Redesigning a nanobody against YtxJ

The target is the bacillithiol system redox-active protein YtxJ from Paenimyroides baculatum.

Target sequence: MNWKVLENSNQIEEIKEASHNKLQLIFKHSTRCIISKMALKNFENDFLLHDVIDAYYLDLIDYRSISNEIADDFRITHQSPQILLIKDGKVVYNESHESIDANVLKEFV

Starting nanobody: QVQLQESGGGTVQPGGSLKLSCSAAPELSSGLIKMGWFRQAPGQEREFVAGINFLVGATYYADSVKGRFTISRDNAMNAVYLQMNSVKAEDTAVYYCAAGVYRGRGSKSGIKYYWGQGTQVTVSS

Folding the sequences together gives this model.
């Protein structure tokens, strides 16, 4: 799976702008958490929507401050792990922990 | 309370045209991700006819109606239309509007599907 890496806070505005033309996904991942590792692996195995969704990876160990900015900007409580699906600068779907399932994203296309 | 309201059903001759409308109640608008049409003829299972995704604008059609039916939406309203052209006897059915609405907010709430009461379309000589 080809992730775009979210490592700069100015990328949050780039994601919002791009979300007007193509669905944007942020996967918040904790690299030290077994639940997050499992969620990421399962998501990578099941995600097939590369043509219609841009997928970003956010490392919560290295970039917690960016995660906090996202939570504030979108008014979505931070969770770890968490996915956010963004359209027109707004979160239209989010899910966290063991409930993360890439197959649910098919309902939004 | 009525969440989806269909209109426009009736009797039409073979080869004729008919336009169905469906509006979603305002309380559905904040989570509305798609709307569409299903139909059910007597003694048959309910089948998909056409759908439109509100997030990406994609339209979908059953093979049996491609080229004859067109789904569209009103950009300012939570409404969809089904333009039925070149209708055939096999198009006779009750047509149901459906909407998929995301109701989650940090919880395990999923996508909820709403259905209209249906509108009869009869293709008859």
């Amino acid at each position: 799976m080809n992730w775009k890496v979210l490592e700069n806070s100015n990328q949050i505005e780039e994601i919002k702008e791009a979300s007007h033309n193509k669905l944007q996904l942020i996967f918040k991942h904790s690299t030290r958490c077994i639940i997050s590792k499992m969620a990421l692996k399962n998501f990578e195995n099941d995600f097939l929507l590369h043509d219609v969704i841009d997928a970003y990876y956010l490392d919560l160990i290295d970039y917690r401050s960016i995660s906090n900015e996202i939570a504030d900007d979108f008014r979505i409580t931070h969770q770890s792990p968490q996915i956010l699906l963004i359209k027109d600068g707004k979160v239209v779907y989010n899910e966290s922990h063991e409930s993360i399932d890439a197959n649910v994203l098919k309902e939004f296309v | 309370q009525v969440q989806l309201q269909e209109s426009g059903g009736g009797t039409v001759q073979p080869g004729g045209s008919l336009k169905l409308s469906c509006s979603a109640a305002p309380e559905l608008s904040s989570g509305l991700i798609k709307m569409g049409w299903f139909r059910q003829a007597p003694g048959q299972e309910r089948e998909f006819v056409a759908g439109i995704n509100f997030l990406v604008g994609a339209t979908y059609y059953a093979d049996s109606v491609k080229g004859r039916f067109t789904i569209s939406r009103d950009n300012a309203m939570n409404a969809v239309y089904l333009q039925m052209n070149s209708v055939k006897a096999e198009d006779t059915a009750v047509y149901y509007c459906a909407a998929g609405v995301y109701r989650g907010r940090g919880s395990k709430s999923g996508i909820k599907y709403y259905w209209g009461q249906g509108t009869q379309v009869t293709v008859s000589s």

Every structure and binding change here comes from a computational model, and none has been measured.

Round 1 makes two substitutions in the nanobody, Y60->F/S107->D, and the predicted call is worse. The first removes a hydroxyl in CDR2, and the second adds a negative charge to CDR3. The model cannot place either the starting design or this variant reliably on the target, so contacts offer no explanation. The starting sequence remains the working design.

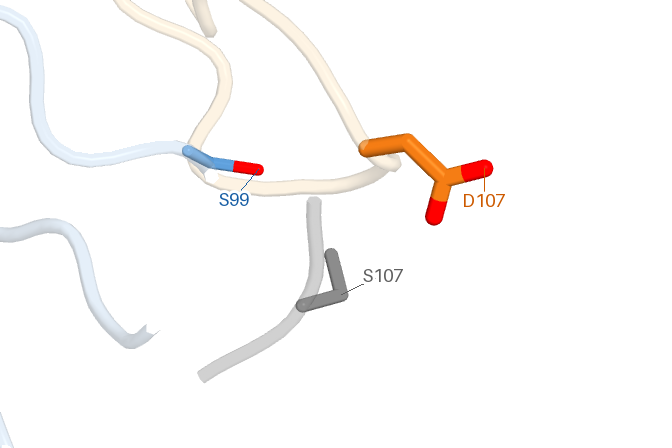
S107->D near target S99, with the old binder laid onto the new pose, the old side chain in gray, the new one in orange and the target in blue. In every panel, a dashed line is a polar contact in that particular model; the text counts only contacts that most of the models share.

What L55->M/K108->R does in round 2, basically, is boost predicted binding. The nanobody now settles into a credible position, with M55 in CDR2 resting against target L23, V92 and F108. Flexible, nonpolar methionine plausibly suits that greasy patch. Binder R108 in CDR3 makes no consistent contact, so M55 looks like the more direct contributor, although the pair cannot be separated here. Both substitutions enter the working design.

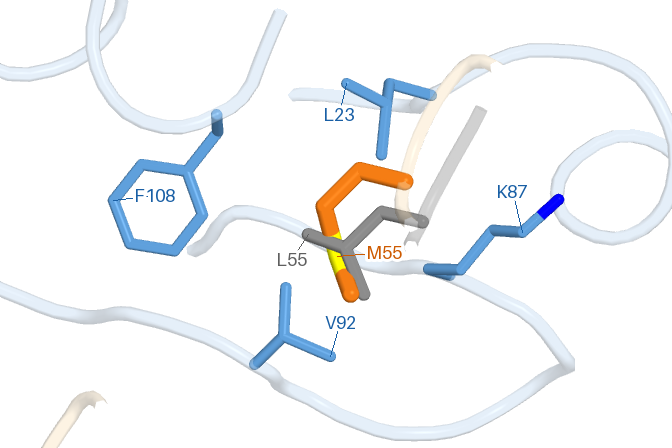
L55->M among target L23, K87, V92 and F108.

In round 3, the I33->W/M55->I variant is predicted to perform far worse than the working design. Binder I33, in CDR1, and M55 both lean on target F108 beforehand, and afterward there is no dependable binding position. Tryptophan may be too bulky, or branched isoleucine may fit where methionine does only with strain. Neither is kept.

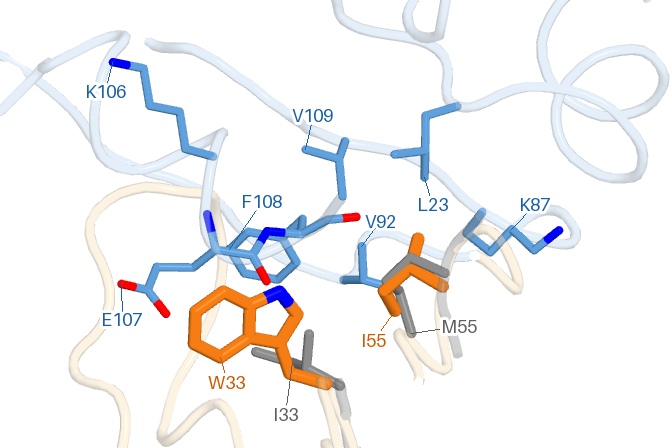
I33->W/M55->I laid onto the earlier pose, near target residues including L23, V92 and F108.

The binder with N53->H/I111->M, in round 4, falls far short of the working design in the model. N53 in CDR2 had hydrogen bonded to the backbone of target E107 and V109 and rested against V109, while I111 in CDR3 lay against target E107 and F108. The variant cannot be placed with confidence. Backbone hydrogen bonds demand precise geometry, which a histidine ring may not reproduce, but the altered shape at 111 could matter too. Both are dropped.

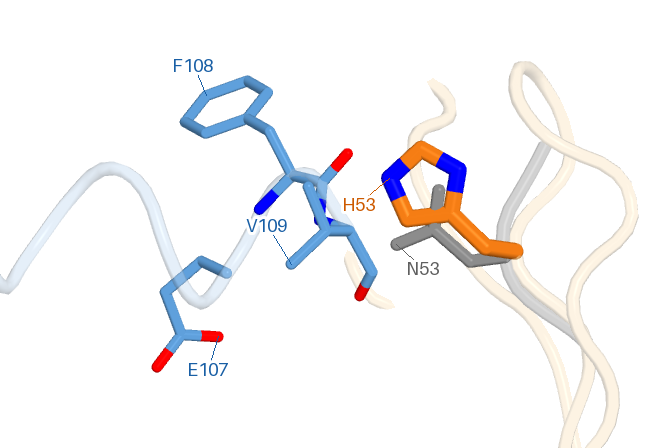
N53->H laid onto the earlier pose, beside target E107, F108 and V109.

Round 5 tries L28->I/M55->L, and the computed call is worse. Binder L28 in CDR1 had no lasting contact, whereas M55 covered target L23, V92 and F108. With leucine back at 55, the binding position becomes uncertain again. Together with round 2, this suggests that the patch prefers methionine's unbranched reach, although L28->I may share the blame. The working design stands.

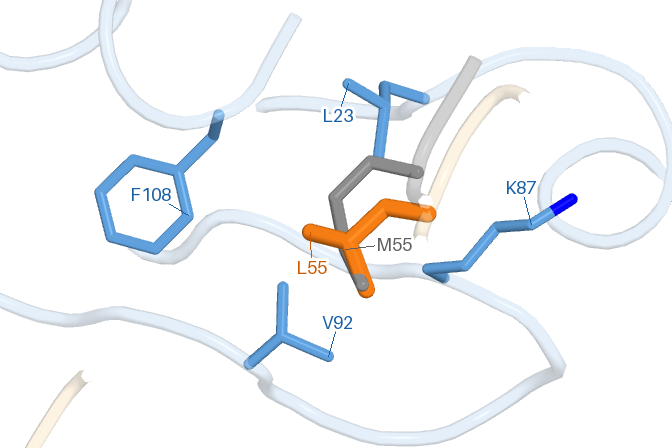
M55->L with target L23, K87, V92 and F108.

What G100->R/S107->G does in round 6 is raise predicted binding. Neither of these CDR3 positions had a regular partner before. Now R100 lies along target E107, forming a salt bridge with its side chain and a hydrogen bond to its backbone, while the backbone of binder G107 hydrogen bonds to target E95. Arginine complements the acid, and glycine may let the loop bend into reach.

The neighbors adjust as well. Binder R108 gains a salt bridge to target E107 as binder K34 loses its own, and binder N53 gives up its bond to target E107 and its packing against V109. Both substitutions are carried forward.

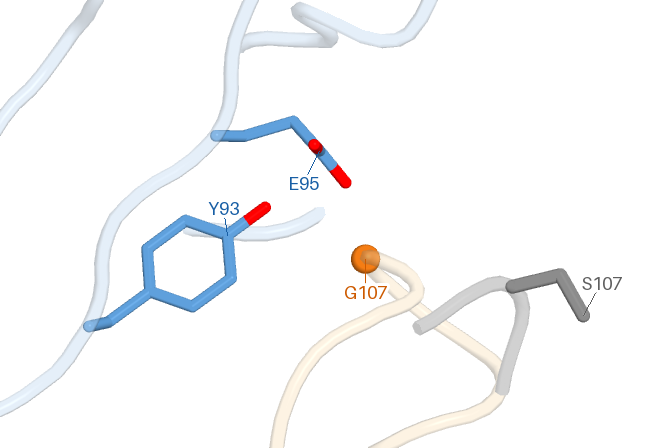
S107->G near target Y93 and E95, with the old binder laid onto the new pose.

Against the target, round 7's Y102->W/G106->S variant is expected to perform about on par with the working design. In CDR3, Y102 sits against target Y93 and F108, and the larger tryptophan also reaches V92. Binder G106 only grazed target E95, but serine hydrogen bonds to target N94, as do the backbones of binder R105 and G107. G107 loses its bond to E95, however, so the loop may be trading one arrangement for an equivalent one. The pair is not adopted.

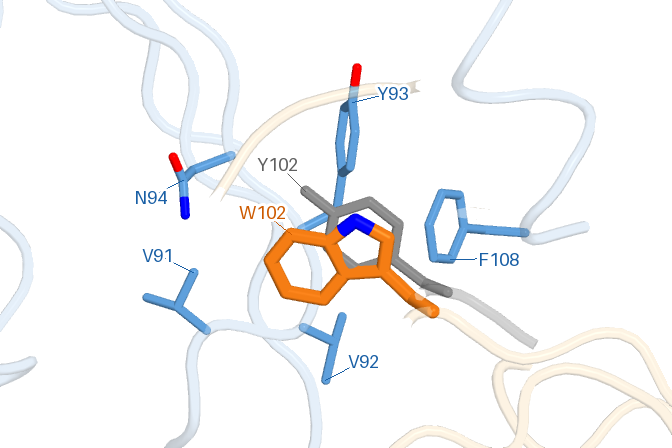
Y102->W beside target V91, V92, Y93, N94 and F108.

In round 8, the binder with I33->L/G106->Y is predicted to underperform the working design by a wide margin. I33 had rested on target F108 and G106 had brushed target E95, but the variant has no reliable placement. Leucine's different branching could spoil the fit, or tyrosine could crowd the CDR3 loop. Both are discarded.

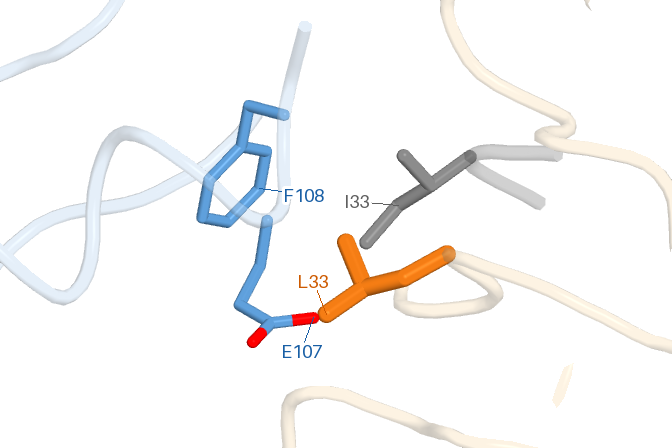
I33->L next to target E107 and F108.

For V56->I/G106->S in round 9, the modelled call is no real difference. Valine and isoleucine at this CDR2 position both lie against target V109, so the extra carbon seems to add little. S106 this time only skims target E95, as glycine did, and binder R108 switches its salt bridge from target E107 to target D101. The working design is unchanged.

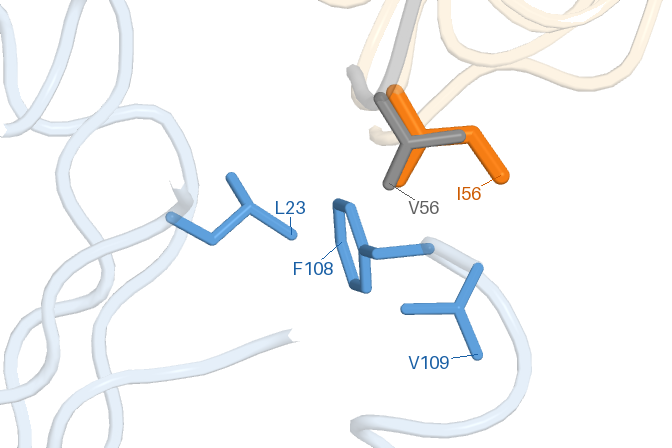
V56->I with target L23, F108 and V109.

What G107->S/I111->W does in round 10, basically, is reduce predicted binding. Binder W111 still lies against target E107 and F108, but S107 keeps only a glancing contact with target E95 in place of glycine's backbone hydrogen bond. Target E107 also loses its backbone bond and packing with binder R100 and its salt bridge with binder R108, though binder N53 regains its packing on target V109. A larger ring or a less pliable backbone may be nudging CDR3 out of position. Neither is retained.

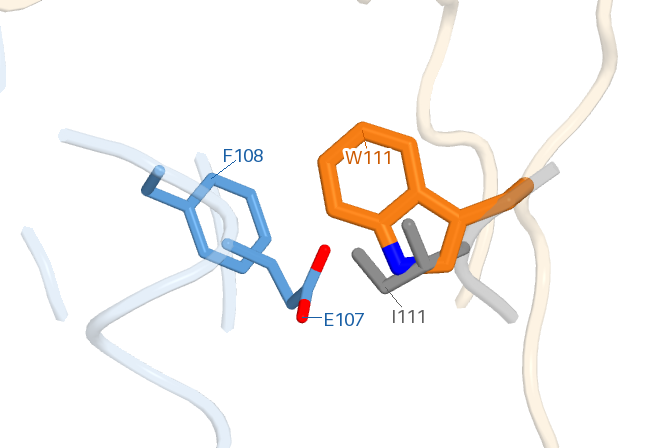
I111->W against target E107 and F108.

In round 11, the G57->D/Y102->W variant performs better than the working design in the prediction. G57 in CDR2 had no stable contact, while aspartate forms a salt bridge with target K87, which binder M55 no longer rests against. W102 spreads over target V92 and N94 as well as Y93 and F108. Since tryptophan brought no net gain in round 7, giving K87 a polar partner may be what helps, but neither substitution is tested alone. Both join the working design.

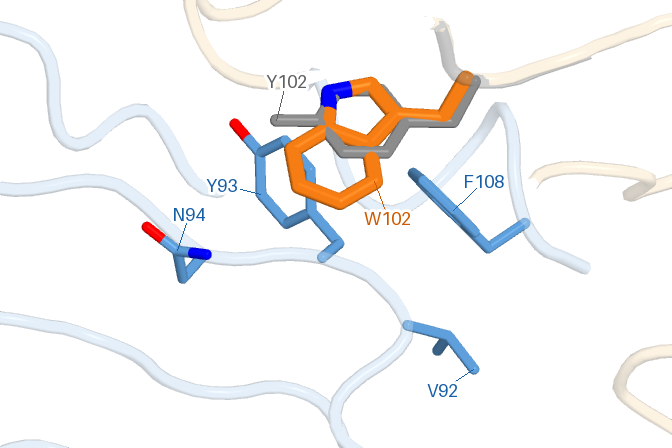
Y102->W alongside target V92, Y93, N94 and F108.

The binder with R100->F/Y113->F, in round 12, trails far behind the working design in computed binding. Both CDR3 residues had engaged target E107, R100 through its salt bridge, backbone bond and packing, and Y113 through a hydrogen bond. Phenylalanine supplies neither charge nor a side-chain donor, which probably explains why the model finds no convincing placement. The pair is rejected.

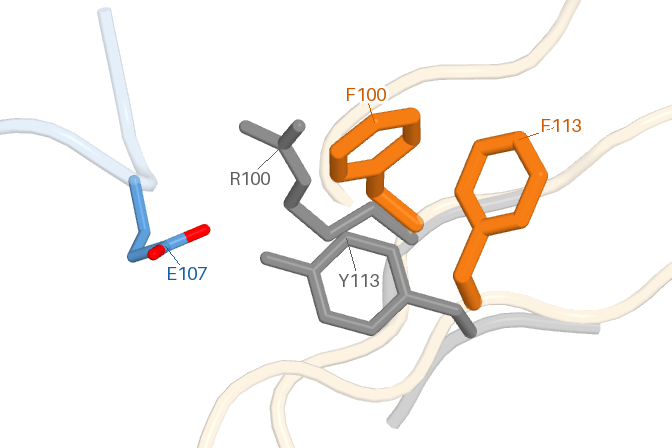
R100->F/Y113->F laid onto the earlier pose, around target E107.

Round 13 brings R100->K/G107->H, and the predicted call is far worse. The earlier arrangement, with R100 on target E107 and binder G107 bonded to target E95, gives way to an uncertain one. Lysine keeps the charge but lacks arginine's broad hydrogen-bonding head, and histidine adds bulk where glycine had none. Either could be responsible, and neither is kept.

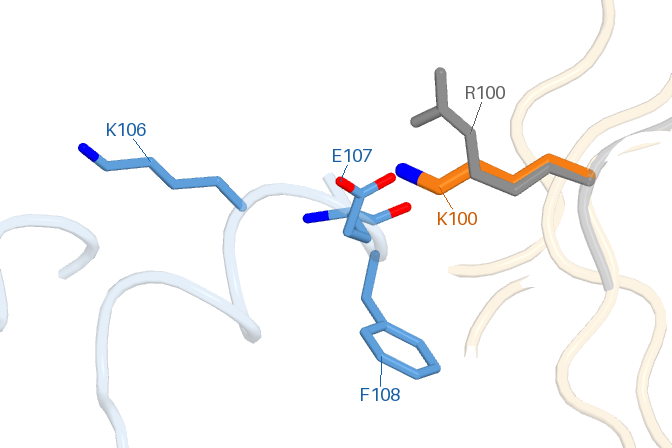
R100->K laid onto the earlier pose, near target K106, E107 and F108.

What I33->L/Y113->R does in round 14 is sharply cut predicted binding. I33 had touched target F108 and Y113 had bonded to target E107, but the variant cannot be positioned reliably. Arginine might seem a natural partner for glutamate, yet its geometry differs from tyrosine's. I33->L also appeared in round 8's large loss, which casts suspicion on leucine without isolating it. The working design stays.

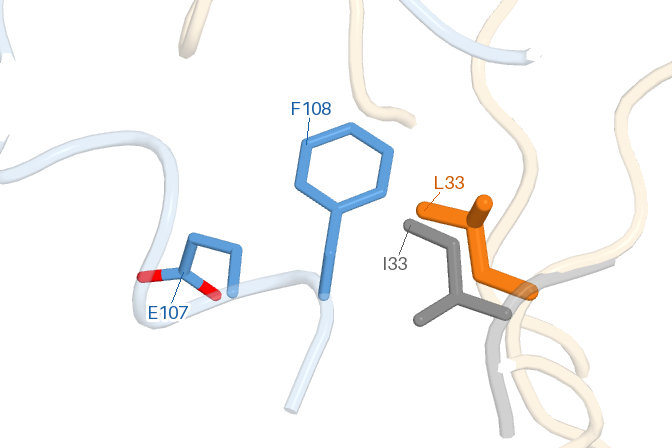
I33->L shown with target E107 and F108.

Against the target, round 15's F54->W/Y113->F variant is modelled as far worse than the working design. At position 54 in CDR2, either ring just brushes target K87. At 113, removing the hydroxyl eliminates the hydrogen bond to target E107 and leaves no persistent contact. That lost bond is the likelier cause, consistent with round 12, though a cost from tryptophan cannot be excluded. Both are dropped.

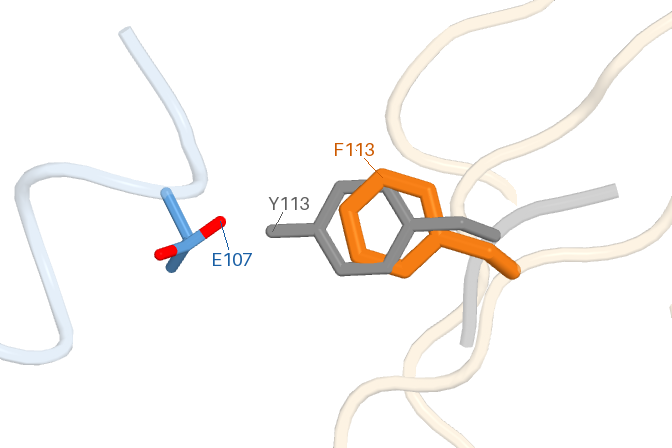
Y113->F beside target E107.

In round 16, the binder with D57->T/G106->P roughly matches the working design in predicted binding. Threonine replaces the salt bridge to target K87 with a hydrogen bond, suggesting that a neutral polar partner can serve there. Proline sits lightly against target E95 and S99, where glycine had only grazed E95. Neither is carried forward.

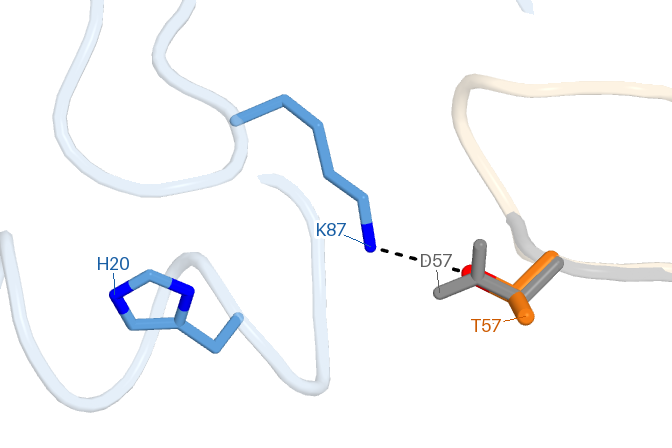
D57->T near target H20 and K87.

The best design overall is the one from round 11, carrying L55->M/G57->D/G100->R/Y102->W/S107->G/K108->R. It is predicted to bind far better than the start, with moderate confidence in the modelled interface.

Final nanobody: QVQLQESGGGTVQPGGSLKLSCSAAPELSSGLIKMGWFRQAPGQEREFVAGINFMVDATYYADSVKGRFTISRDNAMNAVYLQMNSVKAEDTAVYYCAARVWRGRGGRSGIKYYWGQGTQVTVSS

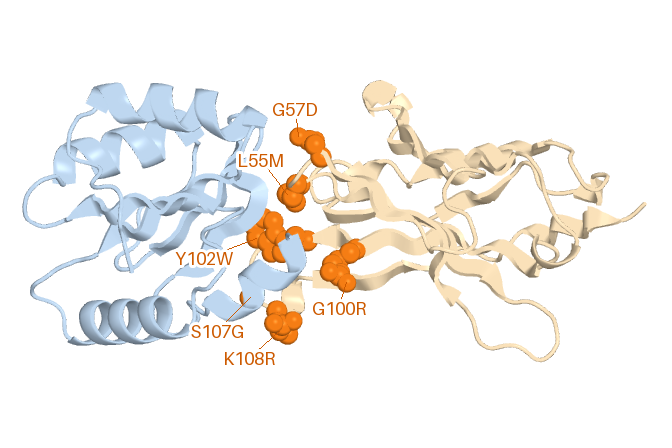
The whole final complex, with the target in pale blue, the binder in pale orange and the side chains that differ from the start as orange spheres.

The predictions favor a binder that covers the hydrophobic patch around target F108 with well-fitted side chains: isoleucine at 33 and 111, methionine at 55, and an aromatic ring at 102. Valine or isoleucine at binder 56 covers target V109. They also favor surrounding target E107 with positive charge and hydrogen-bond donors, supplied by binder R100, R108 and the hydroxyl of Y113.

Around that core, binder K34 and N53 hydrogen bond to the backbone of target V109, aspartate or threonine at 57 meets target K87, and glycine at 107 offers its backbone to target E95. Binder position 106 appears to tolerate serine or proline.

Because substitutions came in pairs, individual blame remains an inference. Still, the predictions argue against stripping the polar groups from binder 100 and 113, adding a side chain at 107, or reshaping 33, 53, 55 and 111, even with replacements that look conservative.